# Substitutions in a minibinder against ribosomal protein uS3

The starting design is a helical minibinder of 68 residues, modelled against small ribosomal subunit protein uS3 from Desulfitobacterium hafniense.

Target: MGQKVNPKGLRVGIIRDWEGRWFADKNYLELLHEDLKVRKFVKTKLQQAGVPKVEIERAANRVKVSIYAAKPGIVIGRGGTEVENLRKQLEAMTGKQVAVNIVEVKKPELDAQLVAESVAQQLEKRVSFRRAMKQTVQRTMRQGGQGIKISCSGRLGGAEIARTEWYSEGKVPLHTLRADIDYGFAEANTTYGKIGVKVWIYKGEVLPAKKVAQVEGGK

Starting design: GRDDKRRLIFDLRRMIQTAIERQRRDGPSEPNRKLLRALAEVLRELARETGGDPDAVEAYRMAYRAAQ

Here is the predicted structure of the unmutated complex.
């Protein structure tokens, strides 16, 4: 049995708890579908800019879309024409007032999603998967990363049988609740099929006590 | 298909991670908690449909815990 009690725990505990909460507000399911549509549209349109994160915030009939980009100039375009076109397309898609905010990702080597995409691109260009993993881990650690793990799954090196290999350096405390672990996933489309790339980057611990205690003070 | 569900699981996990990061930055908010609950509901159904896919289960637990 490769799985622990997680499948059984999910079916017993989560299913009973979930059924008691099944009828969540359907308006939020519609907003979720809209968010997925917006995220997919933005990431597809701005693939060249390196977009690891799209943050969507809603207030009444207004939507703020924050686009995190390694190359924000590509998002903005000459004279701001590309970002204005994007804003109009998002307004047409949502039927709401859209504001677009662009945030630069200053250290792409510390962003798990960008790292995953970079590895996937190297695999598509036939760089050795072991070299891609090791060189990428070294770059992240050199830029001050506290820990990184990279996992590649698929027909590695064109092998007939799919397998998973991983490489890590530093501290990657995946079982620590307070650990801030940045996670990224990308797929490499190779001639032998898809290779899945998972990346975990340790960002440090989150200290929850003071912030949580102050949230309810004024209400 | 199976590939479509796998991609959806990871897309939803990206959204959960974004919402958690926003919660850490700005503190809790009701719109953000409702989003996390909706994400948890979708991931619970995906976990059922996939027979307990480990990635779906993990993403569900992330969203559920963050929505507390």
């Amino acid at each position: 049995m490769g799985q622990k009690v997680n499948p059984k725990g999910l079916r017993v505990g989560i299913i009973r708890d979930w059924e008691g909460r099944w009828f969540a507000d359907k308006n939020y399911l519609e907003l979720l579908h809209e968010d997925l549509k917006v995220r997919k549209f933005v990431k597809t349109k701005l693939q060249q800019a390196g977009v690891p994160k799209v943050e969507i915030e809603r207030a009444a009939n207004r939507v703020k879309v924050s686009i995190y980009a390694a190359k924000p100039g590509i998002v903005i375009g000459r004279g701001g024409t590309e970002v204005e076109n994007l804003r109009k397309q998002l307004e047409a898609m949502t039927g709401k007032q859209v504001a677009v905010n662009i945030v630069e990702v200053k250290k792409p080597e510390l962003d798990a999603q960008l790292v995953a995409e970079s590895v996937a691109q190297q695999l598509e260009k036939r760089v050795s998967f072991r070299r891609a993993m090791k060189q990428t881990v070294q770059r992240t650690m050199r830029q001050g990363g506290q820990g990184i793990k990279i996992s590649c799954s698929g027909r590695l090196g064109g092998a007939e049988i799919a397998r998973t290999e991983w490489y890590s350096e530093g501290k990657v405390p995946l079982h620590t609740l307070r650990a801030d672990i940045d996670y990224g996933f990308a797929e490499a489309n190779t001639t032998y099929g898809k290779i899945g790339v998972k990346v975990w980057i340790y960002k440090g611990e989150v200290l929850p006590a003071k912030k949580v205690a102050q949230v309810e003070g004024g209400k | 298909g199976r590939d479509d569900k796998r991609r959806l699981i990871f897309d939803l996990r990206r959204m959960i991670q974004t919402a958690i990061e926003r919660q850490r930055r700005d503190g809790p908010s009701e719109p953000n908690r409702k989003l996390l609950r909706a994400l948890a509901e979708v991931l619970r159904e995906l976990a059922r449909e996939t027979g307990g896919d480990p990635d779906a289960v993990e993403a569900y637990r992330m969203a559920y815990r963050a929505a507390q």

Binder helix 1 makes most of the contacts, spanning a helical patch of the target (Leu32 to Arg39) and a strand surface that includes Lys53, Glu55, Asp182 and Tyr183. Helix 2 lies beside target Trp22 and Tyr28, and helix 3 reaches target Leu177 and Lys198.

Nothing here is measured in a laboratory: structures and outcomes alike are computed predictions. Each mutant is made from, and compared with, the best binder so far, called the working design.

## Methionine in place of Gln17, phenylalanine in place of Arg44

Gln17, in helix 1, hydrogen-bonds to target Asp182 and the Tyr183 backbone, while Arg44, in helix 2, has no stable contact. Predicted binding deteriorates sharply, and the mutant cannot be placed reliably. Losing the glutamine's hydrogen bonds is a plausible cause, though neither substitution is tested alone.

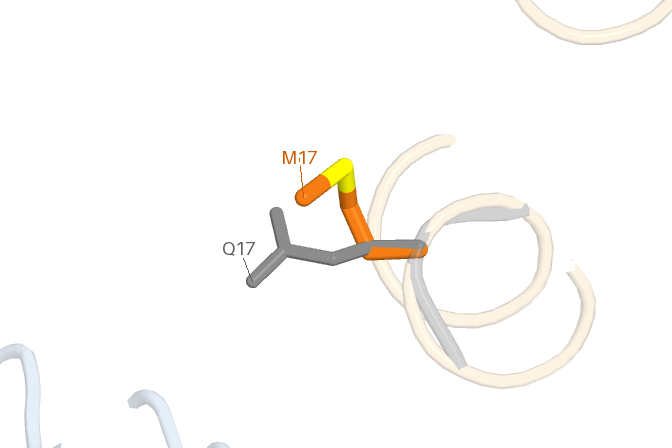
Methionine (orange) in place of Gln17 (gray, overlaid from the old binder), with no target residue (blue in other close-ups) near enough to draw. Dashes in these pictures mark polar contacts in a single prediction; only those that persist from model to model count as bonds in the text.

## Glutamate in place of Asp4

Asp4, early in helix 1, makes no lasting target contact. The mutant shows a slight gain in predicted affinity and becomes the working design. Glu4 finds no partner either, so contacts do not explain the gain.

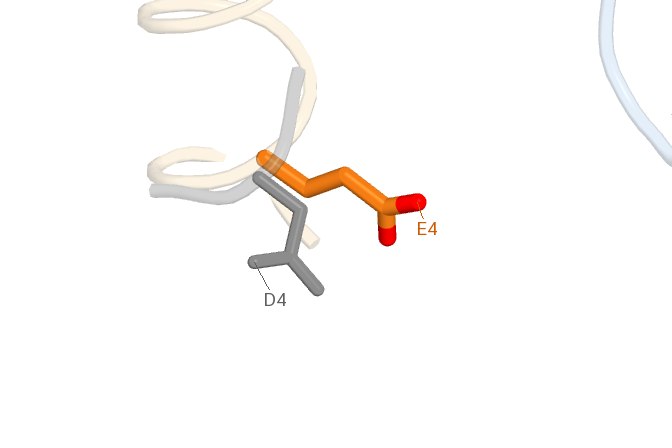
Glutamate in place of Asp4, with no target residue near enough to draw.

## Tyrosine in place of Arg48

Arg48, in helix 2, has no regular partner on the target. Predicted affinity is diminished. Tyr48 rests against target Asn6 and Arg11 and hydrogen-bonds to the latter, but the binder shifts and its Arg14 and Arg22 each lose a hydrogen bond to the target backbone. These losses may outweigh the new contacts.

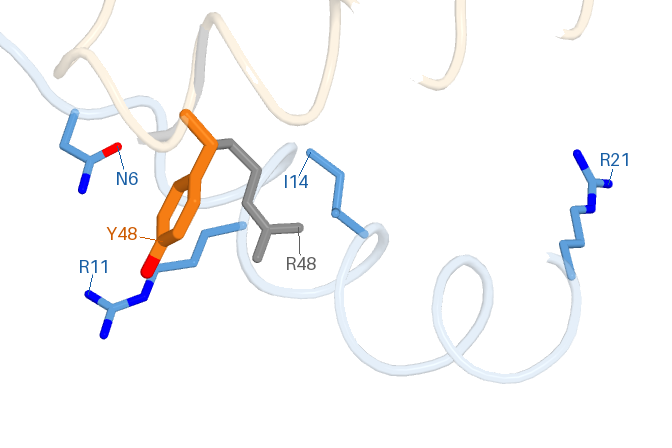
Tyrosine in place of Arg48, with target Asn6, Arg11, Ile14 and Arg21.

## Valine in place of Met15

Met15, in helix 1, lies across target Leu32, Asp35, Leu36 and Arg39. With valine, the binder is predicted to bind less tightly. Val15 touches only Arg39 and the pose moves, suggesting that this short, branched side chain cannot span the patch.

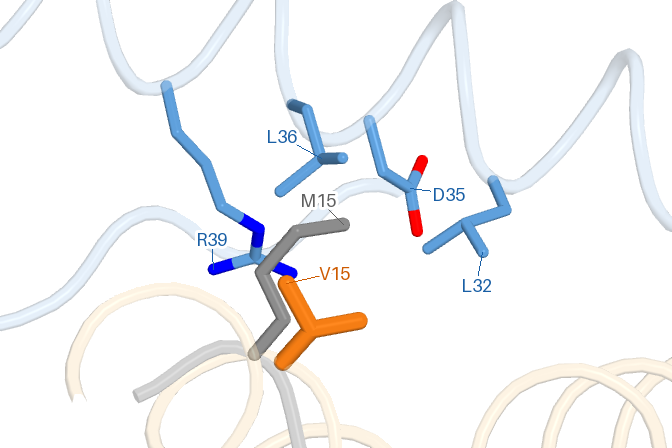
Valine in place of Met15, with target Leu32, Asp35, Leu36 and Arg39.

## Glutamate in place of Leu8

Leu8, in helix 1, sits against target Ile14. The substitution severely compromises computed affinity. No dependable pose emerges, perhaps because a charge is costly to bury at a hydrophobic contact.

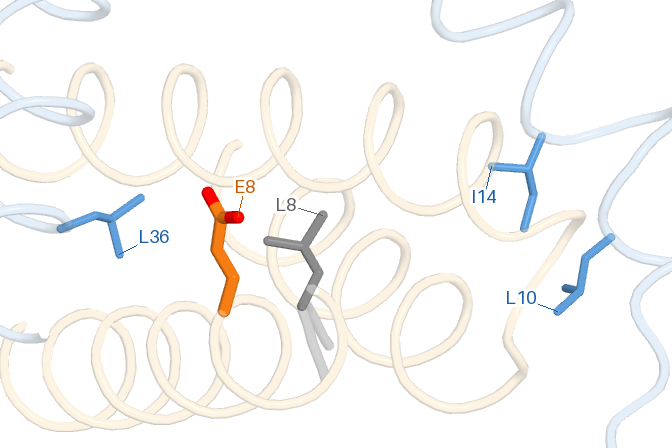
Glutamate in place of Leu8, with target Leu10, Ile14 and Leu36.

## Histidine in place of Arg25, leucine in place of Ala38

Arg25, in helix 1, forms salt bridges with target Glu55 and Glu57, and Ala38, in helix 2, touches target Phe23. Modelled binding deteriorates greatly. His25 loses both bridges, Leu38 meets target Trp22 and Leu32, and binder Phe10 leaves target Tyr183 as the pose shifts. Lost charge, added bulk or both could be responsible.

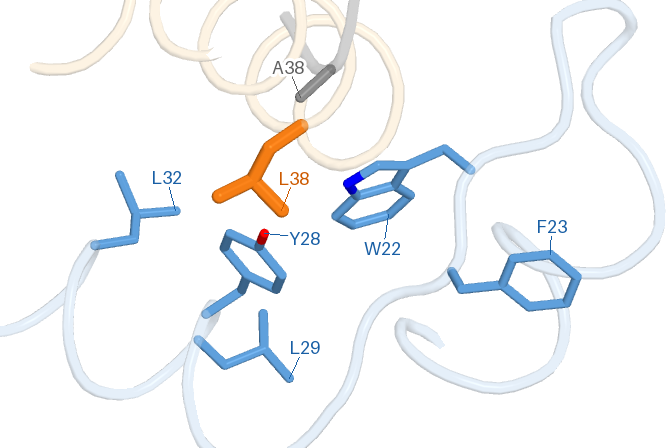
Leucine in place of Ala38, with target Trp22, Phe23, Tyr28 and Leu32.

## Leucine in place of Lys34

Lys34, in helix 2, leans on target Tyr28. Predicted affinity is about level with the working design, which stays. Leu34 contacts the same ring, so either side chain's hydrocarbon portion probably suffices.

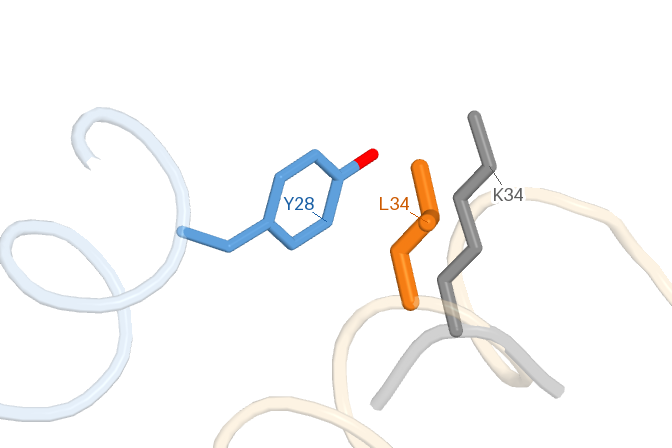
Leucine in place of Lys34, with target Tyr28.

## Arginine in place of Lys34, tyrosine in place of Leu35

Lys34 contacts target Tyr28, while its neighbor Leu35 only grazes target Tyr28, Leu32 and Asp35. Predicted affinity is improved, and both substitutions are carried forward. Arg34 keeps the ring contact and adds a salt bridge to target Asp25. Tyr35 settles against all three residues that leucine grazed and hydrogen-bonds to Asp35. Both charge pairing and fuller packing may contribute.

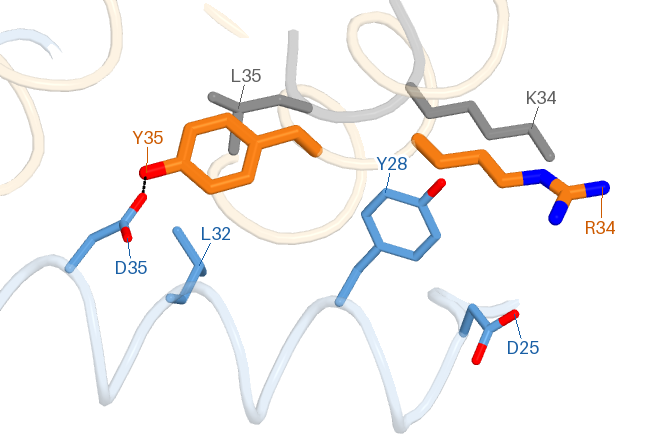
Arginine in place of Lys34 and tyrosine in place of Leu35, with target Asp25, Tyr28, Leu32 and Asp35.

## Glutamate in place of Asp3, leucine in place of Met15

In helix 1, Asp3 pairs with target Lys194, and Met15 now touches target Leu32 and Leu36. The mutant is expected to bind about as tightly and is not kept. Glu3 preserves the salt bridge, and Leu15 contacts target Asp35 and Leu36, consistent with two conservative exchanges.

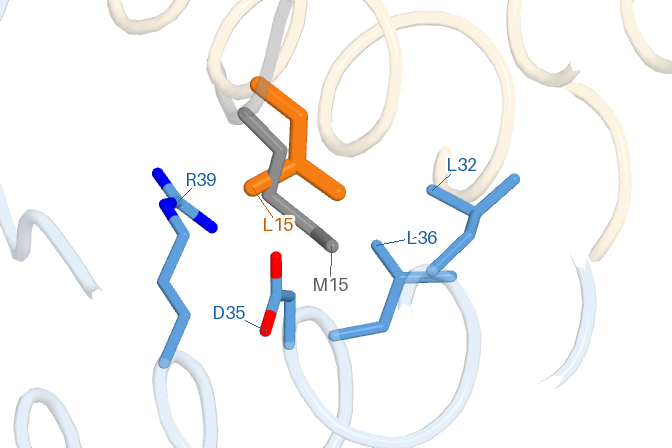
Leucine in place of Met15, with target Leu32, Asp35, Leu36 and Arg39.

## Glutamate in place of Asp3, aspartate in place of Thr18

Asp3 pairs with target Lys194, and Thr18, further along helix 1, rests on target Lys53 and Glu55. Together the substitutions lower predicted affinity. Glu3 keeps its bridge, while Asp18 pairs with target Arg39 and leaves Glu55 as the binder moves. Since Glu3 is tolerated in the previous mutant, repulsion between Asp18 and target Glu55 is a plausible explanation.

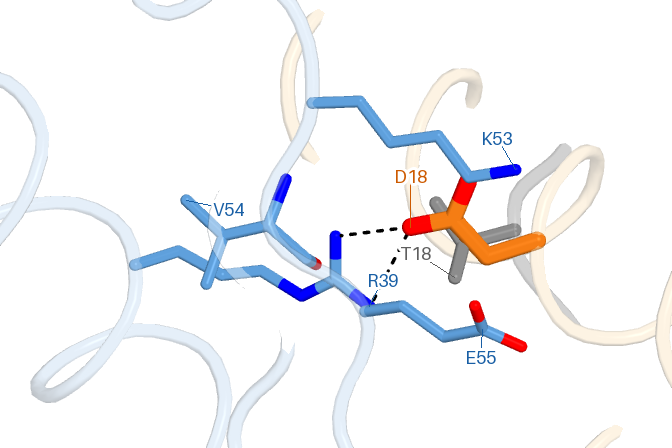
Aspartate in place of Thr18, with target Arg39, Lys53 and Glu55.

## Glutamate in place of Phe10, valine in place of Ala38

Phe10, in helix 1, contacts target Gln113, Tyr183 and Phe185, and Ala38 now touches target Tyr28 and Leu32. Computed binding is essentially unchanged, and neither substitution is kept. In a shifted pose, Glu10 stays against Tyr183 and Phe185 and hydrogen-bonds to the tyrosine, possibly offsetting the lost ring. Val38 meets target Tyr28 and Leu29.

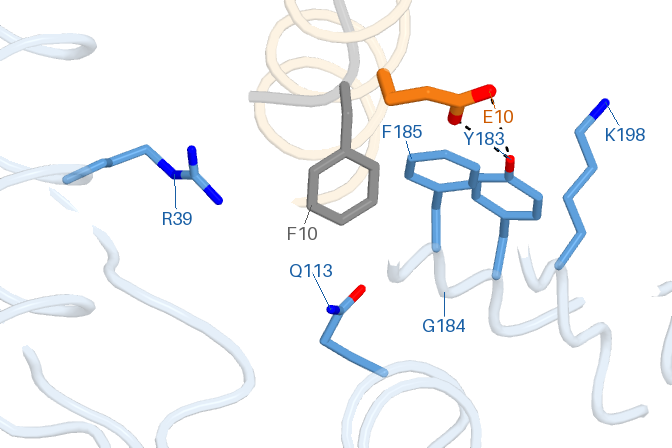
Glutamate in place of Phe10, with target Gln113, Tyr183, Phe185 and Lys198.

## Leucine in place of Arg13

Arg13, in helix 1, lies against target Tyr183. Predicted affinity is roughly at parity, so arginine stays. Leu13 makes the same contact, suggesting that packing matters more here than charge.

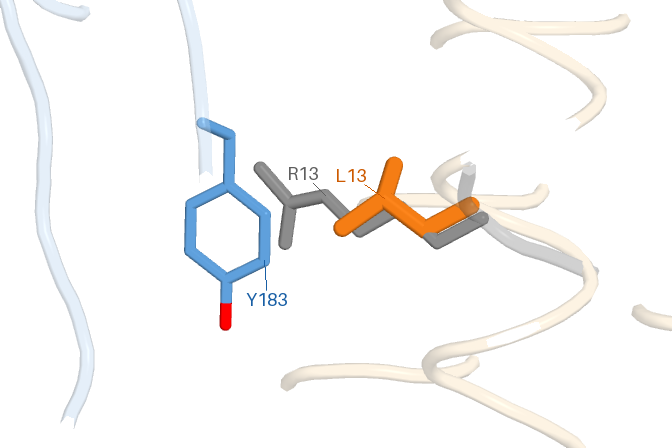
Leucine in place of Arg13, with target Tyr183.

## Alanine in place of Arg14, leucine in place of Met15

Arg14, in helix 1, pairs with target Asp182 and hydrogen-bonds to the Pro52 and Tyr183 backbones, but also presses against the target's like-charged Arg39. Met15 touches target Leu32 and Leu36. Modelled affinity is improved, and the mutant becomes the working design.

In the adjusted pose, Ala14 only brushes Arg39, Leu15 contacts target Asp35 and Leu36, and binder Gln17 regains its bond to the Tyr183 backbone. Relief of repulsion may explain the gain, since Leu15 brings none alongside Glu3, but alanine is not tested alone.

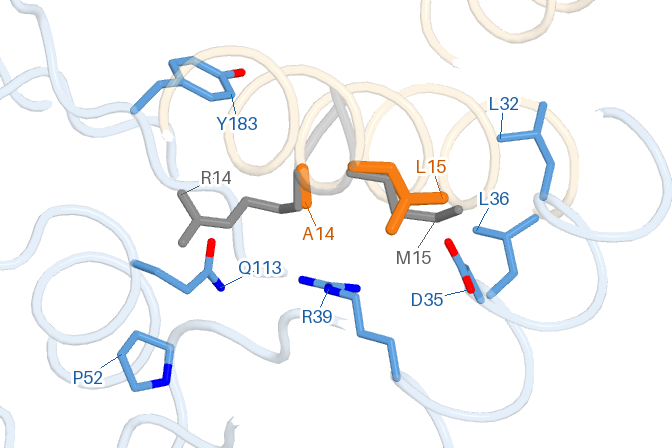
Alanine in place of Arg14 and leucine in place of Met15, with target Asp35, Leu36, Arg39 and Tyr183.

## Glutamate in place of Arg7, arginine in place of Glu41

Arg7, in helix 1, sits near the like charge of target Lys194, and Glu41, in helix 2, touches target Phe23 and Ala24. The mutant is predicted to bind about as tightly and is set aside. Glu7 pairs with Lys194 but lies near target Glu187, so attraction and repulsion may cancel. Arg41 rests on target Trp22.

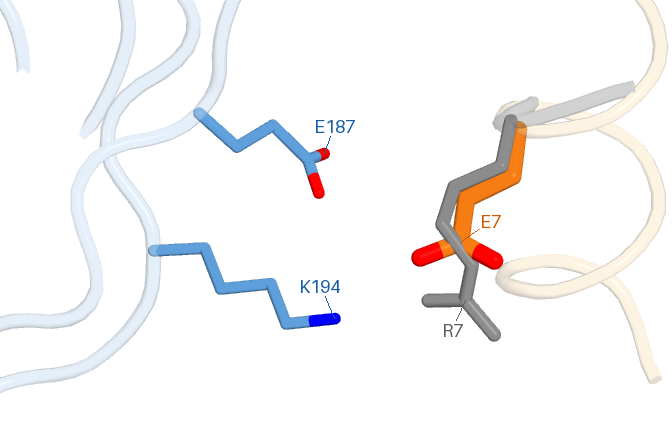
Glutamate in place of Arg7, with target Glu187 and Lys194.

## Valine in place of Gln17, isoleucine in place of Arg65

Gln17 hydrogen-bonds to target Asp182 and the Tyr183 backbone, and Arg65, in helix 3, touches target Leu177. The pair compromises predicted affinity and is not kept. Neither new residue holds a target contact, and the pose shifts. Both may be too short, and valine's side chain cannot hydrogen-bond.

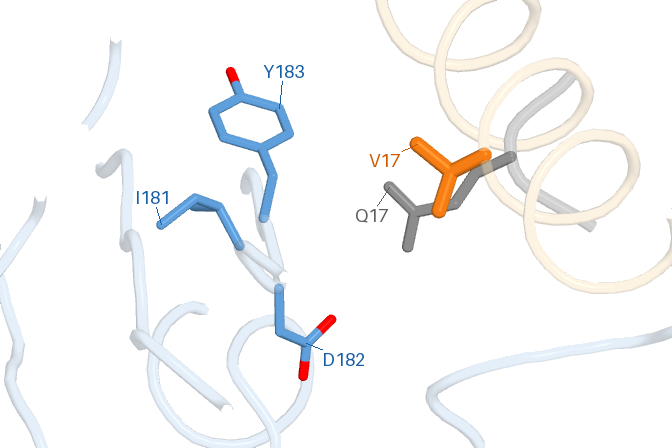
Valine in place of Gln17, with target Ile181, Asp182 and Tyr183.

## The final design and what the predictions favor

The best design carries Glu4, Ala14, Leu15, Arg34 and Tyr35, and its predicted binding is far better than the starting design's.

Final design: GRDEKRRLIFDLRALIQTAIERQRRDGPSEPNRRYLRALAEVLRELARETGGDPDAVEAYRMAYRAAQ

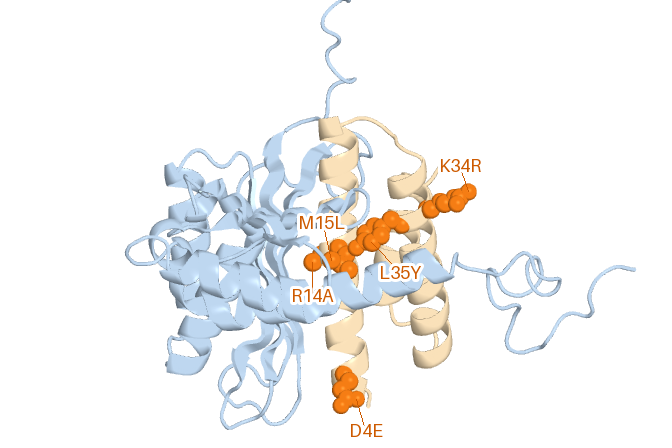
The final complex, with the target pale blue, the binder pale orange and substituted side chains as orange spheres.

Against the target's strands, the predictions favor polar complementarity from helix 1: glutamine at 17 for target Asp182 and Tyr183, uncharged threonine at 18, and arginine at 25 for target Glu55 and Glu57. Each preference is inferred from paired substitutions.

Against the target's helical patch, they favor leucine or methionine at binder position 15, a small residue at 14 (tested with Leu15), and arginine at 34 together with tyrosine at 35. Leucine at 8 is best retained, while positions 10 and 13 tolerate replacements that keep contact with target Tyr183.

The predictions disfavor an acid at 8 and probably at 18, valine at 15, tyrosine at 48, and combinations that remove the hydrogen bonds of Gln17 or the salt bridges of Arg25.